Interviewer: The target is a bacterial AMP-dependent synthetase/ligase domain-containing protein.

Target sequence: MYPGEIAKSTPDKPAIIMSDTGESMSFLELHEYAERMANLFQAAGLKPGDHVALCLENRMEFLPICWGAHYAGLYYTAISSRLTAPEMAYIINDCGAGAFITSTYKAQEAIELEDDIPHVFAT

Starting nanobody: EVQLVESGGGLVQPGGSLRLSCTASGMIDNIKFMGWYRQAPGNQRELAATILGNGDTVYADSVKGRFTISRDKNTVYLQMNSLKPEDTAVYYCHLFYEDEGGYYPDYWGQGTQVTVSS

Folding the sequences together gives this model.
Amino acid sequence: MYPGEIAKSTPDKPAIIMSDTGESMSFLELHEYAERMANLFQAAGLKPGDHVALCLENRMEFLPICWGAHYAGLYYTAISSRLTAPEMAYIINDCGAGAFITSTYKAQEAIELEDDIPHVFAT
Amino acid sequence: EVQLVESGGGLVQPGGSLRLSCTASGMIDNIKFMGWYRQAPGNQRELAATILGNGDTVYADSVKGRFTISRDKNTVYLQMNSLKPEDTAVYYCHLFYEDEGGYYPDYWGQGTQVTVSS
Repeated sequence: MYPGEIAKSTPDKPAIIMSDTGESMSFLELHEYAERMANLFQAAGLKPGDHVALCLENRMEFLPICWGAHYAGLYYTAISSRLTAPEMAYIINDCGAGAFITSTYKAQEAIELEDDIPHVFAT
Repeated sequence: EVQLVESGGGLVQPGGSLRLSCTASGMIDNIKFMGWYRQAPGNQRELAATILGNGDTVYADSVKGRFTISRDKNTVYLQMNSLKPEDTAVYYCHLFYEDEGGYYPDYWGQGTQVTVSS
């Protein structure tokens, strides 16, 4: 079941609740976030079947970004934040990612080591 | 299914040497890189050394020149020379491989204790 279907019937229902903080995101918020991410990927020129790479410390953002990739027909690879920049750059290049989504801090490290890093989106 | 078997840790005096090994079973052809991370008490787990799929090596600054990583198929080795008390840690074997779906799952070993003490 897509978040967009639930957003039509129960838009204010919590979709994600962070156990540590109690911070939450409704199904409408999840759907709208996913739509924005899909639009960003498409505007960057990604096509169905292309690949994106994720390195995210914040779990709240992870699901909407994954759904955005799904809405745009993309594969995604999750990269551990414990990896060093050379290791991240290797995975990004090896999987052929057309976009890399991460925190600003990690984005700077990866960009400095890779000549053909794809479109980078900082959260 | 991937299983990691680590060996080679132990107690050694400062200036001594140890050689760690880690063998991955069940997938030889798709391993993208293998390496060693370490964690001392009270610290975060950090890279010690890794060897990438293209043969390039990455070392932490603190071990450069003293540690040498090498790989033979599904086995990674870490030769640790001129050991210092600061090298005392649990050393974890770590690998990434590409699965048939195009994802890069990773695996960690159980860890092997290295203790450098006079």

All structures and changes in binding here are computed predictions, not measurements.

What do K32L and F96V do in the first round?

Designer: They give a better predicted binder, which becomes the baseline. In CDR1, leucine 32 gives up lysine's salt bridge to target D94 but extends its packing to Y90 and I91. In CDR3, the smaller valine keeps target I91 and loses L83. Broader hydrophobic contact may help, though neither substitution is tested alone.

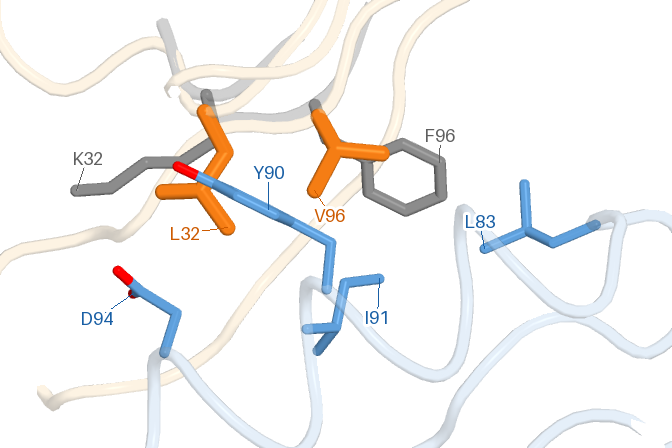
K32L and F96V beside target L83, Y90, I91 and D94, with old side chains gray, new ones orange and target residues blue. Dashes in these pictures mark polar contacts in a single prediction; the text counts only contacts that most of the models share.

Interviewer: What about F33Y with G53Y?

Designer: That is a much poorer predicted binder, with no reliable placement on the target. Binder F33 in CDR1 rests against target E87, Y90 and I91, while G53 in CDR2 just grazes Y90. The added hydroxyl or the new ring may crowd this helix.

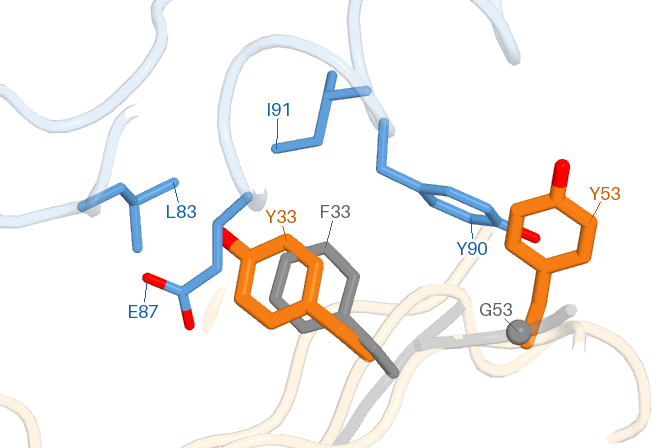
G53Y and F33Y overlaid on the earlier pose, with target L83, E87, Y90 and I91.

Interviewer: And L52I with V58I, both in CDR2?

Designer: The predicted binder is far poorer, and its position is uncertain. In the baseline, L52 meets target E87 and Y90, and V58 meets target P86. Both substitutions preserve hydrophobicity, so shape may be the problem.

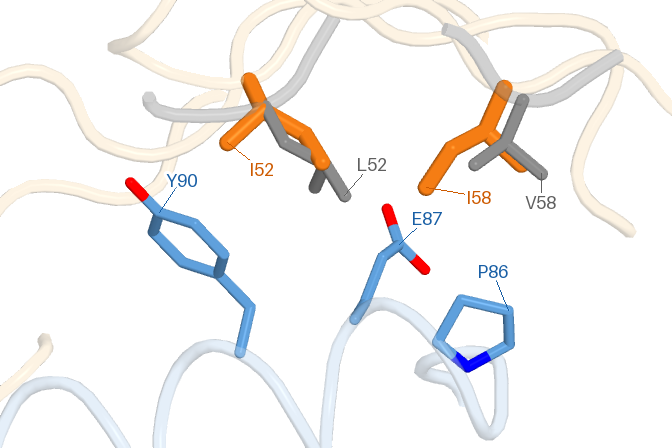
L52I and V58I near target P86, E87 and Y90.

Interviewer: How does H94L, at the base of the binder's CDR3, fare?

Designer: It makes a better predicted binder and is carried forward. Histidine only brushes target L83 and E87, whereas leucine settles against L83, a plausible hydrophobic match. Elsewhere, binder T50 gains a hydrogen bond to target E87, and binder D106 gains one to target S80 plus a salt bridge to R82.

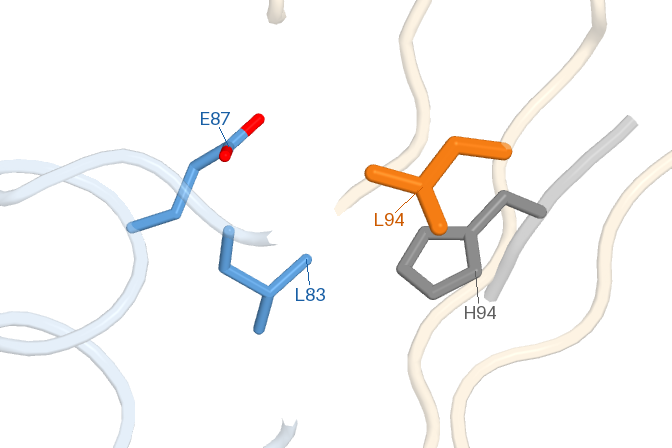
H94L beside target L83 and E87.

Interviewer: What happens with E98S in CDR3?

Designer: Predicted binding is essentially unchanged, so the baseline stays. Serine removes a negative charge near target D94 but makes little contact itself. That apparent repulsion seems to cost little.

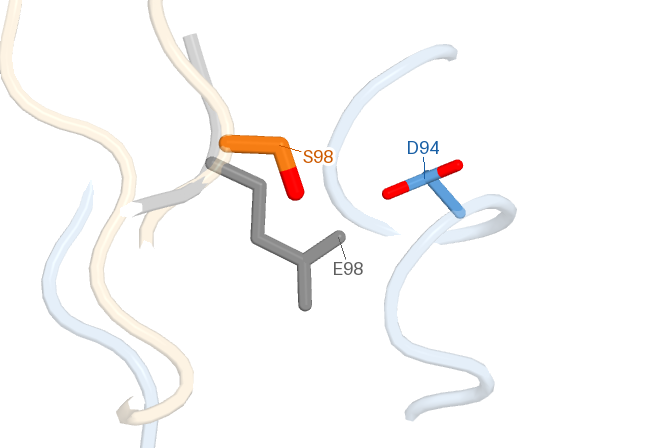
E98S beside target D94.

Interviewer: Suppose L52D, E98Y and Y103L come together?

Designer: The result is a much poorer predicted binder without a dependable pose. Binder L52 lies against target Y90, E98 sits near target D94, and Y103 in CDR3 has no steady partner. Putting a charge against Y90's ring could be costly, but the three effects cannot be separated.

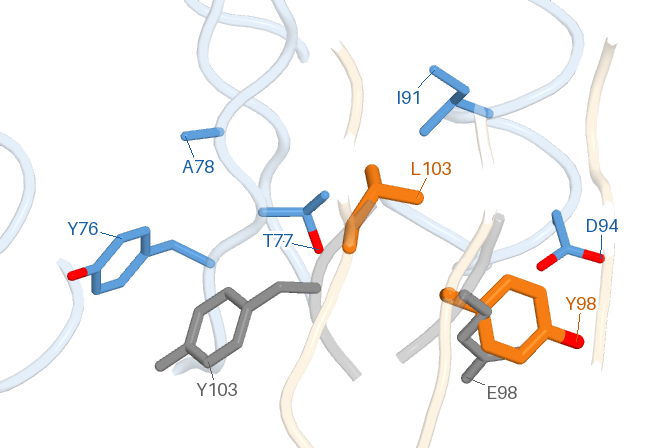
Y103L and E98Y overlaid on the earlier pose, with target Y76, T77, A78, I91 and D94.

Interviewer: And T50F alone?

Designer: A far poorer predicted binder, whose placement is unresolved. This CDR2 threonine touches target E87 and hydrogen-bonds to it. Phenylalanine lacks the hydroxyl and is probably too bulky for the space.

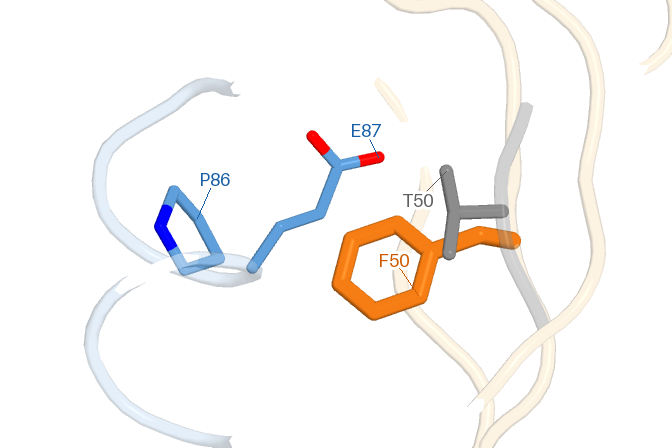
T50F near target P86 and E87.

Interviewer: What does pairing F33Y with Y104I do?

Designer: It yields a much poorer predicted binder, with no trustworthy contacts to read. In the baseline, CDR3's Y104 lies against target T77, I91, D94 and C95 and hydrogen-bonds to D94. Isoleucine has neither its ring nor its hydroxyl, although disturbing binder F33's neighboring patch could also be responsible.

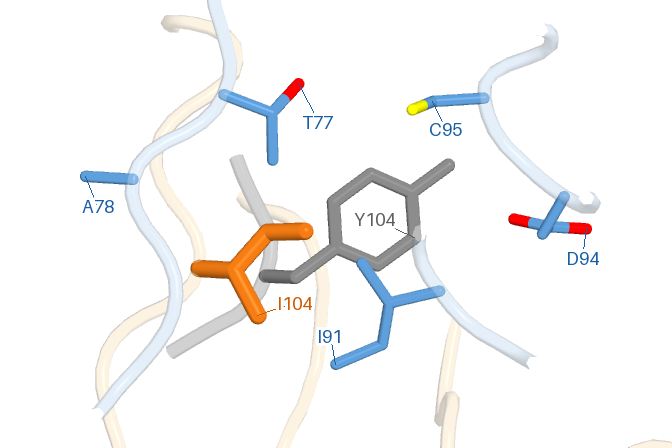
Y104I among target T77, A78, I91, D94 and C95.

Interviewer: How about L52F, L94R and D106Y in the binder?

Designer: Together they make a poorer predicted binder. Phenylalanine 52 reaches target P86 and E87 as well as Y90. However, arginine 94 hardly reaches target L83, and tyrosine 106 touches target S80 but loses the hydrogen bond and the R82 salt bridge. Those losses may outweigh the added packing.

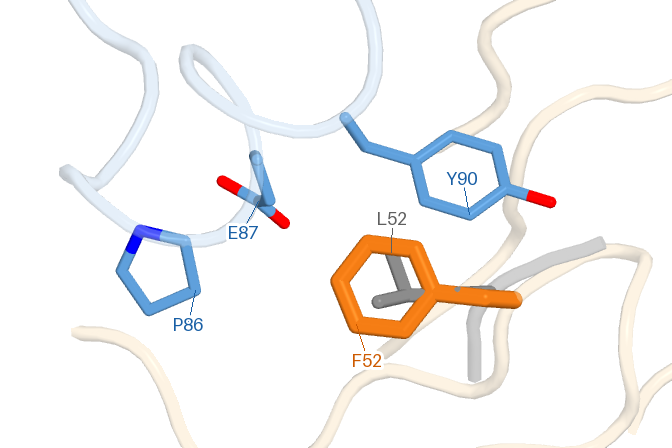
L52F beside target P86, E87 and Y90.

Interviewer: And L52F with L32K and Y103M?

Designer: This is a better predicted binder, and all three enter the baseline. Phenylalanine again spans target P86, E87 and Y90, now with binder L94 and D106 intact. The restored lysine recovers its salt bridge to target D94, and methionine finds target Y76. Binder Y104 also gains a hydrogen bond to the backbone of target C95. Any of these could contribute.

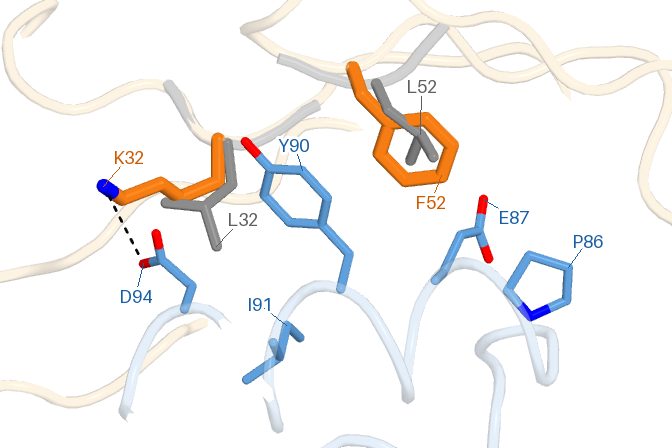
L32K and L52F with target P86, E87, Y90, I91 and D94.

Interviewer: From there, what does F52S do?

Designer: It leaves a poorer predicted binder. Serine keeps target Y90 but loses P86 and E87, and new contacts elsewhere do not compensate. This single substitution suggests that the ring's coverage matters.

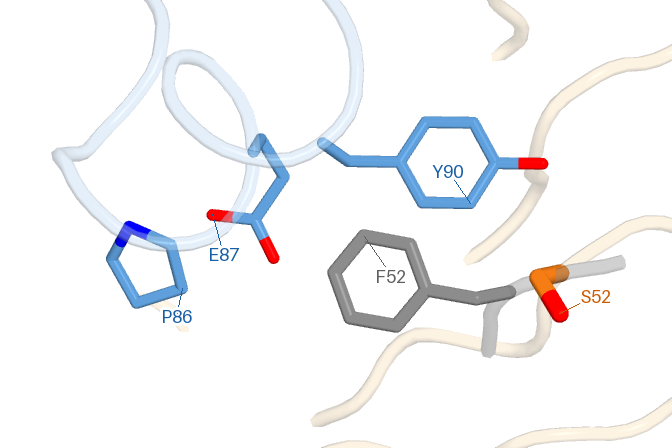
F52S near target P86, E87 and Y90.

Interviewer: What about K32L with F52I?

Designer: That pair is a much poorer predicted binder. Leucine forfeits the salt bridge to target D94, isoleucine reaches only target Y90, and binder Y104 loses its bond to target C95. Since K32L was part of an earlier gain, its effect may depend on the accompanying residues.

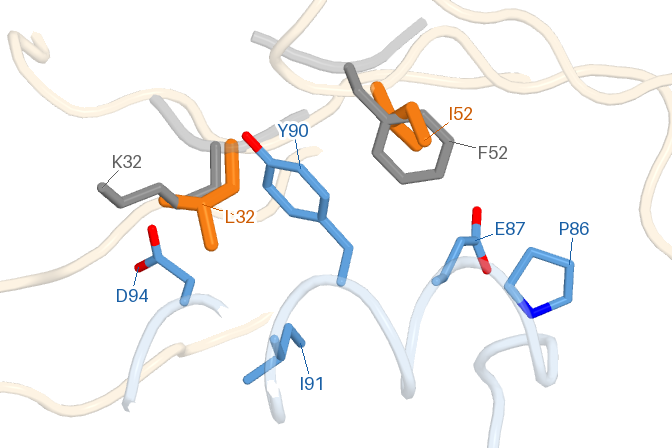
K32L and F52I with target P86, E87, Y90, I91 and D94.

Interviewer: And F52Y?

Designer: It is a comparable predicted binder, and the baseline keeps phenylalanine. Tyrosine retains target E87 and Y90, trading P86 contact for a hydrogen bond to E87's backbone. Either ring appears to suit this spot.

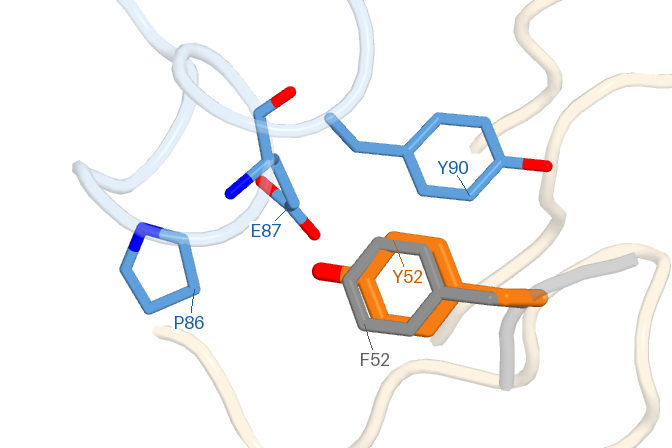
F52Y beside target P86, E87 and Y90.

Interviewer: How does a round with F33T and F52V turn out?

Designer: The predicted binder is poorer. Threonine loses target Y90 and I91 and only skims E87, while valine holds just Y90. These small side chains apparently cannot cover the helix as the two rings do.

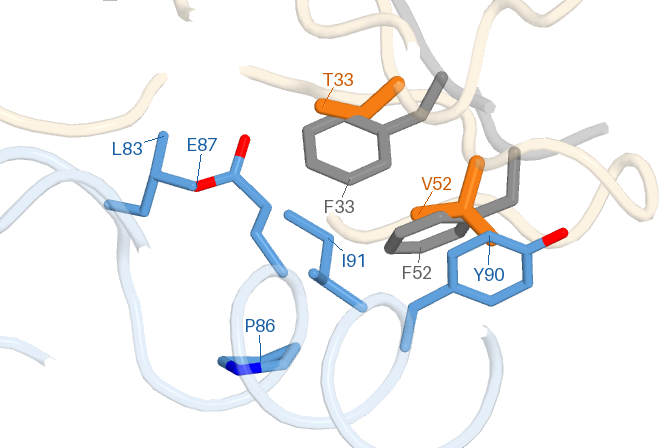
F33T and F52V near target L83, P86, E87, Y90 and I91.

Interviewer: What of V58W, G102S and Y104F?

Designer: They produce a poorer predicted binder. Tryptophan meets target P86 as valine does, and CDR3 position 102 still only grazes target T77. Phenylalanine 104 keeps target T77 and I91 but loses the packing and hydrogen bonds at D94 and C95. The missing hydroxyl is a likely cause, though it is not isolated.

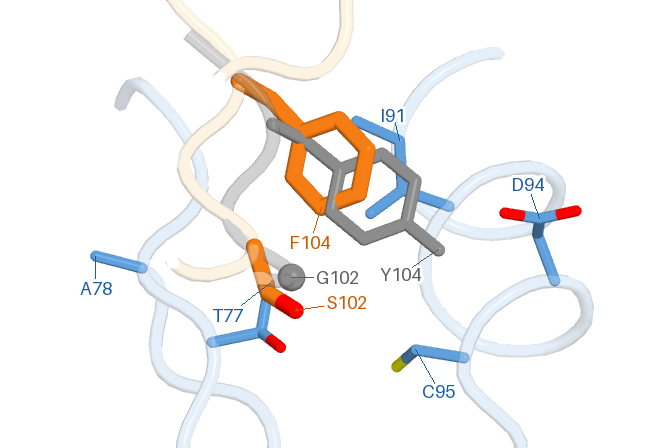
Y104F and G102S with target T77, A78, I91, D94 and C95.

Interviewer: And K32R, G102N and Y104S?

Designer: A much poorer predicted binder results, with no convincing pose. Arginine preserves the charge that pairs with target D94, but serine is too short to copy tyrosine's reach from target T77 to C95. Replacing glycine 102 might also constrain the binder's loop.

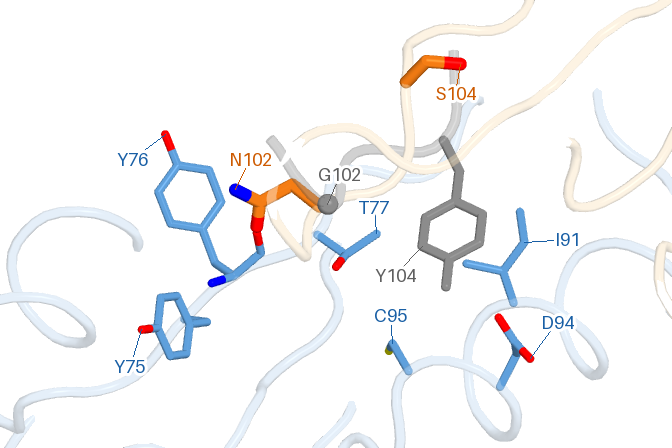
Y104S and G102N with target Y75, Y76, T77, I91, D94 and C95.

Interviewer: What comes of F33H, G102Y and Y104L?

Designer: The variant is a far poorer predicted binder and cannot be placed with confidence. Both rings that meet target I91 change, one to a more polar ring and the other to a chain without a hydroxyl. That may undo the shared packing, and added bulk near target T77 could contribute.

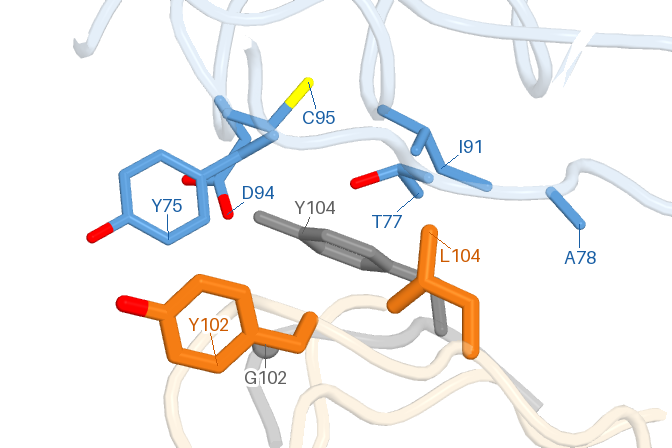
Y104L and G102Y overlaid on the earlier pose, with target Y75, T77, A78, I91, D94 and C95.

Interviewer: How about F33S, V58H and D106E?

Designer: This makes a poorer predicted binder. Glutamate preserves the bonds to target S80 and R82, and histidine still meets target P86. Serine retains only a faint touch on target E87, so losing the ring at binder position 33 is the likeliest explanation.

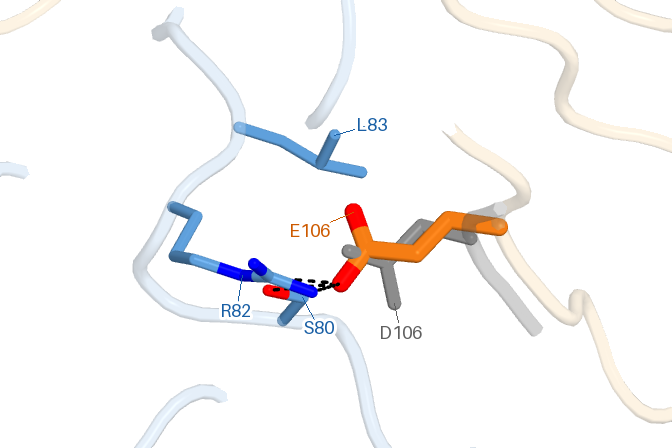
D106E beside target S80, R82 and L83.

Interviewer: Which design comes out best overall?

Designer: The one carrying L52F, H94L, F96V and Y103M, with its original K32 restored. It is a far better predicted binder than the start, with moderate confidence in its modelled interface.

Final sequence: EVQLVESGGGLVQPGGSLRLSCTASGMIDNIKFMGWYRQAPGNQRELAATIFGNGDTVYADSVKGRFTISRDKNTVYLQMNSLKPEDTAVYYCLLVYEDEGGMYPDYWGQGTQVTVSS

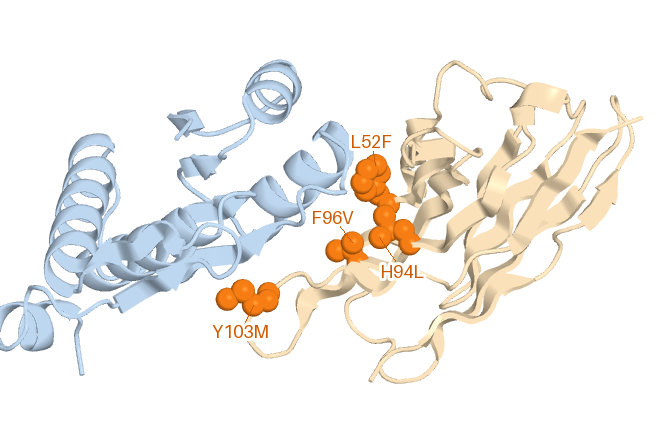
The final complex, with the target pale blue, the binder pale orange and side chains that differ from the start as orange spheres.

Interviewer: So what does this target want from a binder?

Designer: The predictions favor aromatic cover along the target helix from P86 to C95: phenylalanine at binder position 33, phenylalanine or tyrosine at 52, and tyrosine at 104, where it both packs and hydrogen-bonds. They also favor leucine at binder position 94, against target L83.

Around that core, the preferred design has polar partners: binder T50 and framework Y37 for target E87, binder K32 for target D94, and an acidic residue at binder position 106 for target S80 and R82. Binder V96 and M103 touch target L83 and Y76 respectively, but their individual value is untested.

The predictions argue against a bulky ring at binder position 50 and serine at 52. More tentatively, because the evidence comes from combined substitutions, they discourage replacing binder F33 or Y104, or putting isoleucine, valine or aspartate at 52.